An exposed alanine near the end of a helix sat at the centre of the site on this target, a peroxiredoxin from Pseudomonadota. A neighbouring helix added a leucine and a glutamate, and the binder facing them was a nanobody. All structures and binding changes described here were computed predictions, never laboratory observations.

Target sequence: MPGVRGLTIVVASTDAERFGSACTLASAHAALGGRTRLYLHDAAVRVLTAEHRLLATAQELGVAVIACQTGLAAQGVALPAGTEGGGMVSLLADLGDDRLIVV

Starting nanobody: QVQLQESGGGLVQAGGSLRLSCAASGIAVRGSVLAWYRQTPGKQRERIAIIVLTDKIKYVDSVKGRFTISRDDAKNTMYLQMNSLIPEDTAVYYCNLFSFDGDDISGFWGRGTQVTVSS

The two are predicted to dock like this:
Amino acid sequence: MPGVRGLTIVVASTDAERFGSACTLASAHAALGGRTRLYLHDAAVRVLTAEHRLLATAQELGVAVIACQTGLAAQGVALPAGTEGGGMVSLLADLGDDRLIVV
Amino acid sequence: QVQLQESGGGLVQAGGSLRLSCAASGIAVRGSVLAWYRQTPGKQRERIAIIVLTDKIKYVDSVKGRFTISRDDAKNTMYLQMNSLIPEDTAVYYCNLFSFDGDDISGFWGRGTQVTVSS
């Protein structure tokens, strides 16, 4: 079977239901074997301040979680184990042929 | 009630082989994402082998060529065949299953089985 194209999801909203949908989409894509990245932009990094079941599920399925370094600093959020720091430039530099969506 | 039960762990000499089994009850291995993880003390749990929903199999480089993940749908069991074991393979090994009911994703873990490889 041909390889599944990668998927990069930018979380630009702080809305909890949209975040849950982003995690579910990421999990489904990873379950099909596709490279999957979830980028938490700006204030969206605040989801890292507490346990989140759907985010944990996505990470266990192999979704890479990347937190905006500017957002972490602005929100006073420490980067948790298992999460990378990054930015939009590095995200796009490593995009390759991934599909890119904003939620 | 869903349960995953690992077996087959133990003490083995370097160069030896072990086969781990993970029997599932209350949930089918068919149509699920199946994985083996391992964890050494003080380190994060590492996924070493996975069967994805398209039945594609992936391994981390450190086990590729030595370990084989498989499943037996009739016995509702997944396996990890471990050959050419080295002391660095010493860890607690966990089986992991994710089931999909529409958009509902449920993850389950075994309790773990110790593998110790002596030099």

Residues are numbered sequentially along each chain, without an antibody numbering scheme. Every edit was made in the binder, and each variant was built on and compared with the incumbent, the best design up to that point.

The first variant combined Val29Ile, at a CDR1 position without steady target contact, and Val52Phe in CDR2, where valine lay against the target's Leu32 and Gly33. The pair was predicted to be helpful and became the incumbent. Phe52 also reached target Ala31, although binder Lys58 lost its hydrogen bond to the Gly33 backbone. Ile29 made no lasting contact, so the ring's broader coverage of the helix end was the likelier cause.

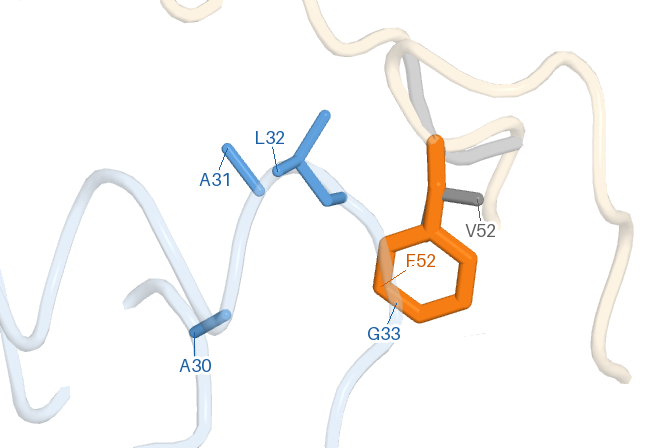
Val52Phe beside target Ala30, Ala31, Leu32 and Gly33, with the old side chain gray, the new one orange and the target blue. Dashes in these pictures mark polar contacts in a single prediction; the discussion ignores those that don't recur across predictions.

Lys58Glu changed that now unengaged lysine, while Phe98His replaced a CDR3 ring resting on target Thr57, Glu60 and Leu61. The prediction was again helpful, and both edits were carried forward. His98 gave up Thr57 but kept the others and hydrogen-bonded to Glu60, plausibly because a polar ring suited a carboxylate beside a leucine. Glu58 stayed clear of the target, and binder Lys56 gained a hydrogen bond to the Gly33 backbone.

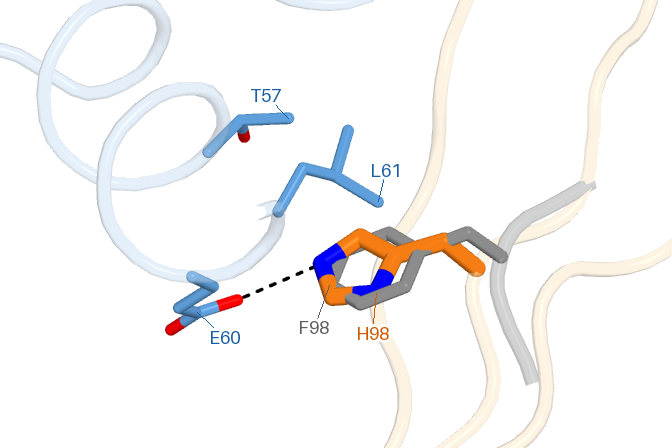
Phe98His with target Thr57, Glu60 and Leu61.

Gly31Asn and Asp104Phe altered two binder residues that had no steady partner. They were predicted to be harmless but brought no gain, so the incumbent stood. Phe104 only grazed target Arg53, Asn31 found no partner, and binder Ile105 slipped off Ser27.

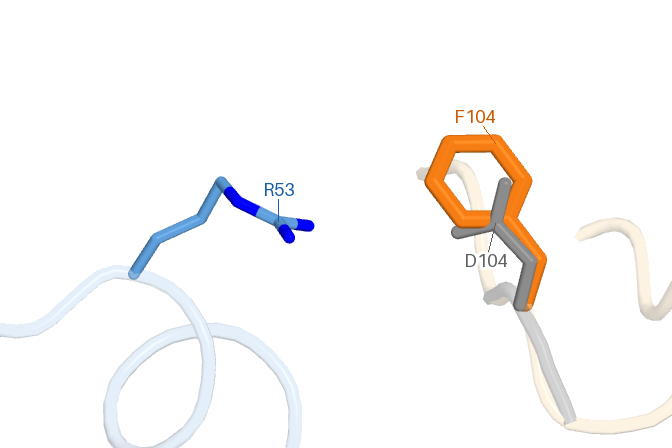
Asp104Phe near target Arg53.

Next came Thr54Asp, Lys56Glu and Asp103Glu. The threonine had leaned on target Leu32 and hydrogen-bonded to its backbone, the lysine had bonded to Gly33, and the aspartate had touched Thr24. This set was predicted to be very harmful. Both hydrogen bonds vanished, the other contacts faded, and Phe52 left Leu32. Backbone carbonyls at a helix end favor hydrogen donors, which carboxylates cannot supply, and that probably contributed.

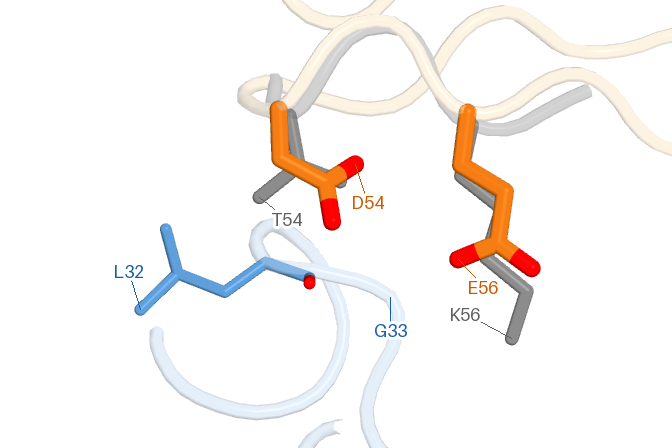
Thr54Asp and Lys56Glu with target Leu32 and Gly33.

Val33Ile and Phe100Asp replaced two binder residues touching target Ala31, the valine also meeting Leu61. Together they were predicted to be severely harmful. The complex could not be modelled reliably, so no new contacts could be read, though a charge against this nonpolar patch was a reasonable suspect.

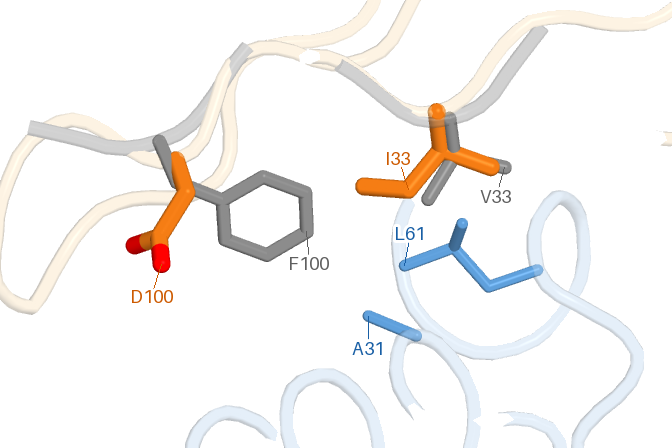
Val33Ile and Phe100Asp with target Ala31 and Leu61.

Val33Leu changed the same valine, alongside Lys56Arg at the residue bonded to target Gly33. The model predicted a harmful effect. Arg56 preserved the bond and binder Trp109 gained one to Glu60, but Leu33 lost Leu61 and Ile105 lost Ser27. Valine's compact shape may have fitted better between the helices.

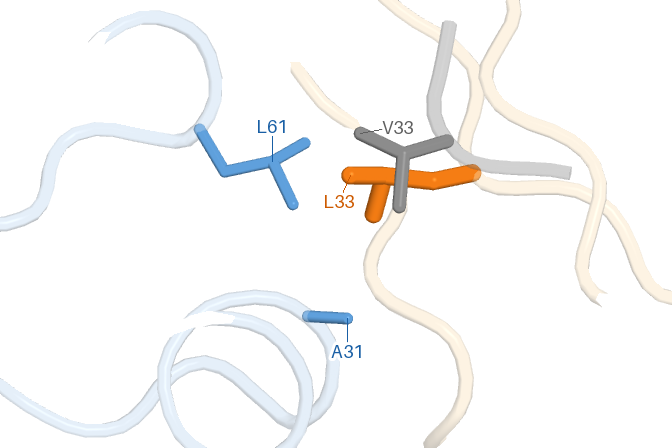
Val33Leu with target Ala31 and Leu61.

Thr54Ile removed the hydroxyl beside the target's Leu32 backbone, and Asp103Gln changed the residue on Thr24. The combination was predicted to be strongly harmful. Ile54 still touched Leu32 but lacked the hydrogen bond, and Gln103 lost Thr24. A new salt bridge from binder Asp104 to target Arg53 apparently could not compensate.

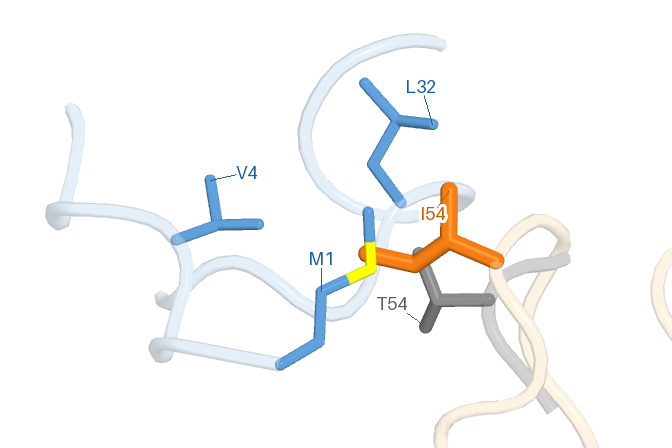
Thr54Ile with target Met1, Val4 and Leu32.

In CDR3, Phe100Ile replaced the ring on target Ala31, and Ile105Leu altered a side chain spanning Ser27 and Thr57. These edits were predicted to be harmful. Ile100 made no steady contact, perhaps for lack of reach, while Leu105 traded Thr57 for Leu61. The Asp104 salt bridge to target Arg53 appeared here too.

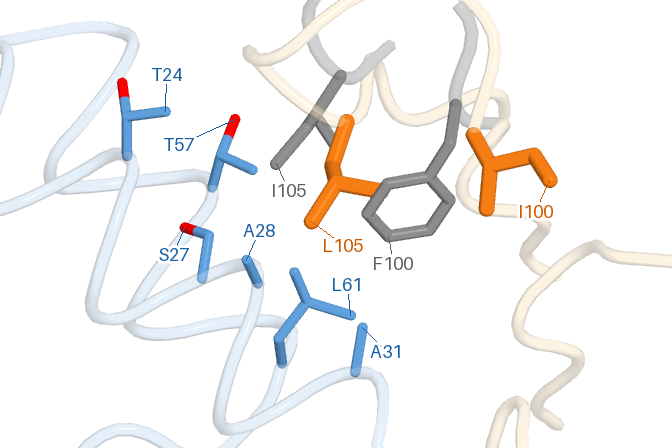
Ile105Leu and Phe100Ile with target Thr24, Ser27, Ala28, Ala31, Thr57 and Leu61.

Arg30Ser, Gly31Asn and Ser99Arg all fell at binder positions lacking steady target contact. The trio was predicted to be helpful and became the incumbent. None of the new residues engaged the target, but Phe100 spread onto Ser27, Ala28 and Leu61. Meanwhile binder Leu53 left Leu32, Ile105 left Ser27, and Lys56 lost its hydrogen bond. Altered loop shapes may have seated Phe100 better, though the contacts did not reveal which edit mattered.

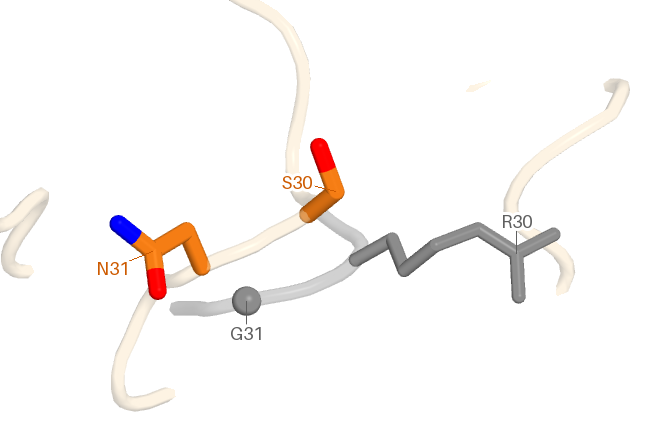
Arg30Ser and Gly31Asn, with no target residue near enough to be drawn.

Another variant carried Leu53Phe, Thr54Tyr and His98Leu. Binder Leu53 had lain on target Ala31 with a hydrogen bond between their backbones, Thr54 had bonded to Leu32, and His98 had engaged Glu60 and Leu61. The predicted effect was very harmful. The hydrogen bonds from positions 54 and 98 disappeared, and Trp109 left Glu60. Added packing, including Phe53 on Leu32 and Phe52 on Ala30, seemed a poor exchange for them.

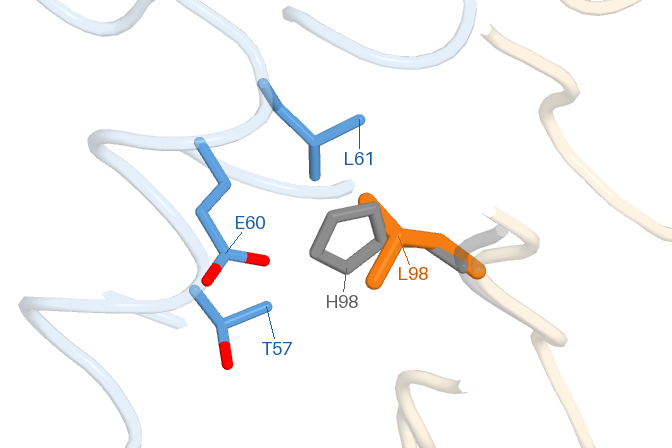
His98Leu with target Thr57, Glu60 and Leu61.

Leu53Phe was then joined by Thr54Val, again at the helix end, and Ile105Tyr, where isoleucine touched target Thr57. This too was predicted to be highly harmful. Valine matched threonine's shape but lost the hydrogen bond, and Phe53 retained only its backbone bond. Tyr105 settled on Thr24, Ser27 and Ala28, possibly crowding Phe100, which lost Ser27 and Ala28.

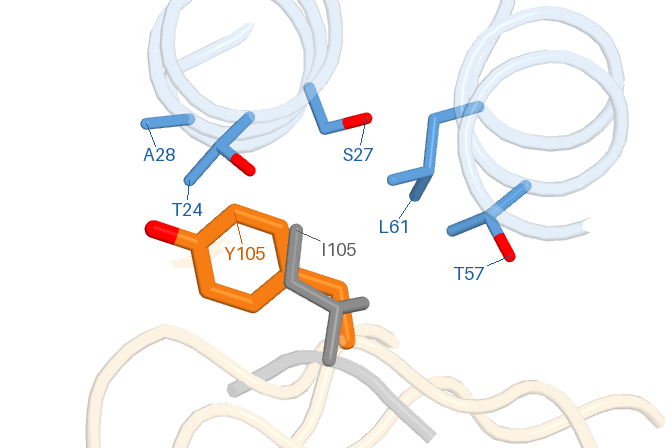
Ile105Tyr with target Thr24, Ser27, Ala28, Thr57 and Leu61.

Val33Trp, Phe52His and His98Arg changed the valine on target Ala31 and Leu61, the ring over Ala31 to Gly33, and the histidine bonded to Glu60. The model predicted them to be markedly harmful. Arg98 formed a salt bridge with Glu60, and His52 bonded to the target's Ala30 backbone but left Ala31. Trp33 kept valine's partners, yet its bulk may have disturbed the fit, since Phe100 lost Ser27 and Ala28.

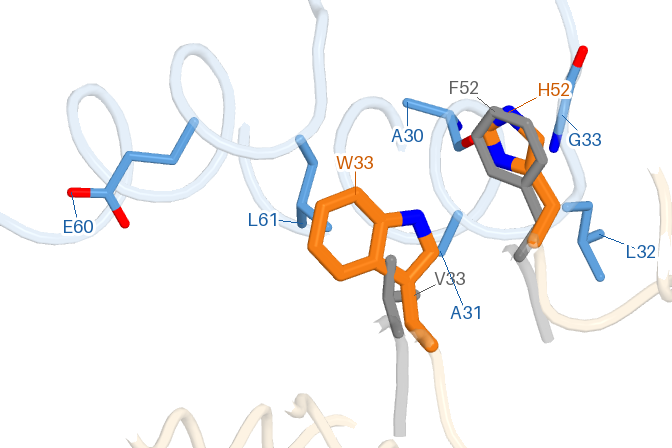
Phe52His and Val33Trp with target Ala30, Ala31, Leu32, Gly33, Glu60 and Leu61.

Phe52Lys and Thr54Pro replaced the ring covering the helix end and the threonine bonded to target Leu32. Their predicted effect was harmful. Lys52 merely brushed the surface and Pro54 had no steady contact. Backbone-directed bonds from binder Arg47 to Glu60 and Lys56 to Gly33 apparently did not cover the loss.

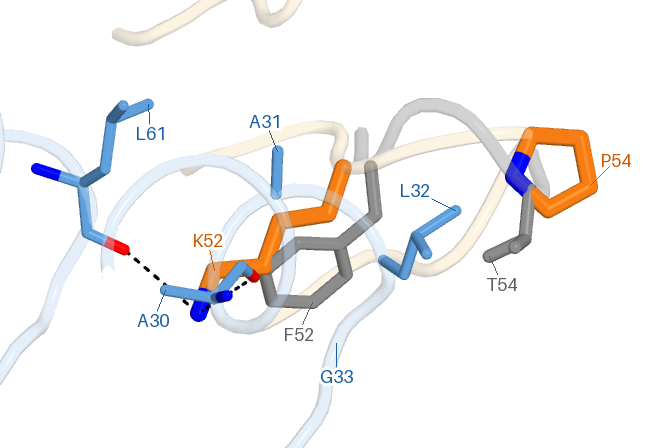
Phe52Lys and Thr54Pro with target Ala30, Ala31, Leu32, Gly33 and Leu61.

Leu53Ile altered the residue on target Ala31, and Ile105Ser the one on Thr57. The pair was predicted to be very harmful. Ile53 kept leucine's contacts and added Leu32, whereas Ser105 only skimmed target Arg53 and Thr57, and Phe100 lost Ala28. Weaker nonpolar packing by CDR3 was one possible explanation.

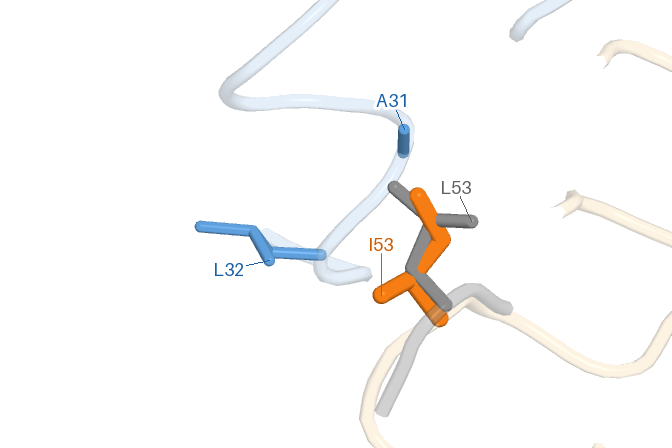
Leu53Ile with target Ala31 and Leu32.

Phe52Thr shrank the ring over target Ala31, Leu32 and Gly33, and Asp104Thr changed a residue without steady contact. A harmful result was predicted. Thr52 missed Ala31, as the original valine had, and Thr54 stopped packing against Leu32. With Thr104 still unengaged, the missing ring was the likelier cause.

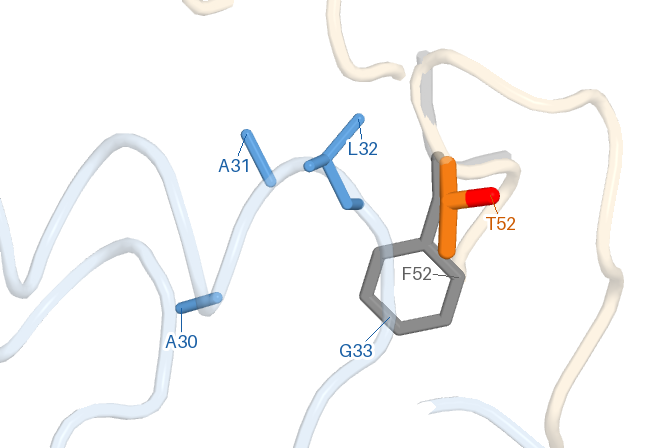
Phe52Thr with target Ala30, Ala31, Leu32 and Gly33.

Leu53Met, at the contact with target Ala31, came with Asp103Tyr, where aspartate by now only grazed Thr24. They were predicted to be strongly harmful. Met53 reproduced leucine's contacts, Tyr103 had none that held, and Ile105 regained Ser27. These small shifts did not explain so large a drop.

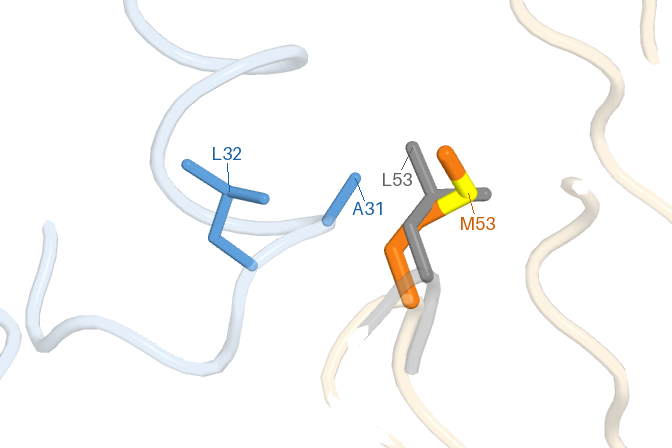
Leu53Met with target Ala31 and Leu32.

Leu53Tyr, Asn96Lys and Phe100Tyr replaced the leucine on target Ala31, an asparagine just reaching Glu60, and the ring across Ser27, Ala28, Ala31 and Leu61. The prediction was severely harmful. Lys96 formed a salt bridge with Glu60, but Trp109 left that residue, Tyr53 shifted its side chain to Leu32, and Tyr100 retained only Ala31. The added hydroxyl may have fitted poorly into this largely nonpolar patch.

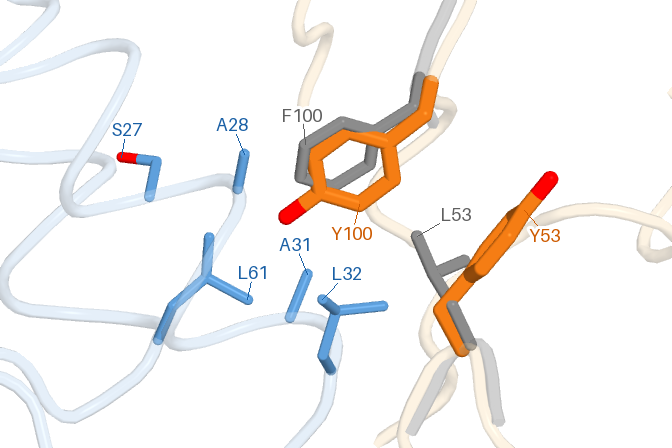
Phe100Tyr and Leu53Tyr with target Ser27, Ala28, Ala31, Leu32 and Leu61.

The best design therefore carried Val29Ile, Arg30Ser, Gly31Asn, Val52Phe, Lys58Glu, Phe98His and Ser99Arg. It was predicted to bind far better than the starting nanobody, with moderate confidence in the modelled interface.

Final nanobody: QVQLQESGGGLVQAGGSLRLSCAASGIAISNSVLAWYRQTPGKQRERIAIIFLTDKIEYVDSVKGRFTISRDDAKNTMYLQMNSLIPEDTAVYYCNLHRFDGDDISGFWGRGTQVTVSS

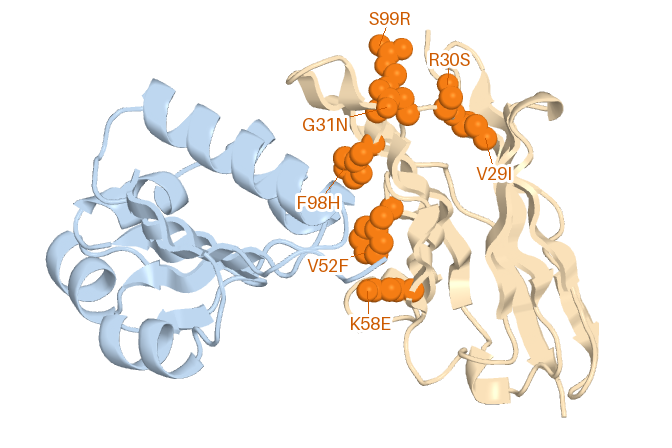
The final complex, with the target pale blue, the binder pale orange and the side chains that differ from the start as orange spheres.

The predictions favored close nonpolar cover of target Ala31 and Leu61: a compact valine at binder position 33 and phenylalanines at 52 and 100, with Ile105 on Thr57. At the helix end they favored Leu53, bonded backbone to backbone with Ala31, and Thr54, whose hydrogen bond to Leu32 was lost with every replacement tried. Target Glu60 was best served by His98, with framework Tyr37 bonding to its backbone and Trp109 lying against it.

Because edits always came in groups, these preferences remained inferences. The predictions argued against charges on the nonpolar patch, carboxylates facing the helix end, extra bulk at binder positions 33 and 105, and replacing Leu53. They also argued against trading packing for salt bridges, since every variant that gained one was predicted to bind less well.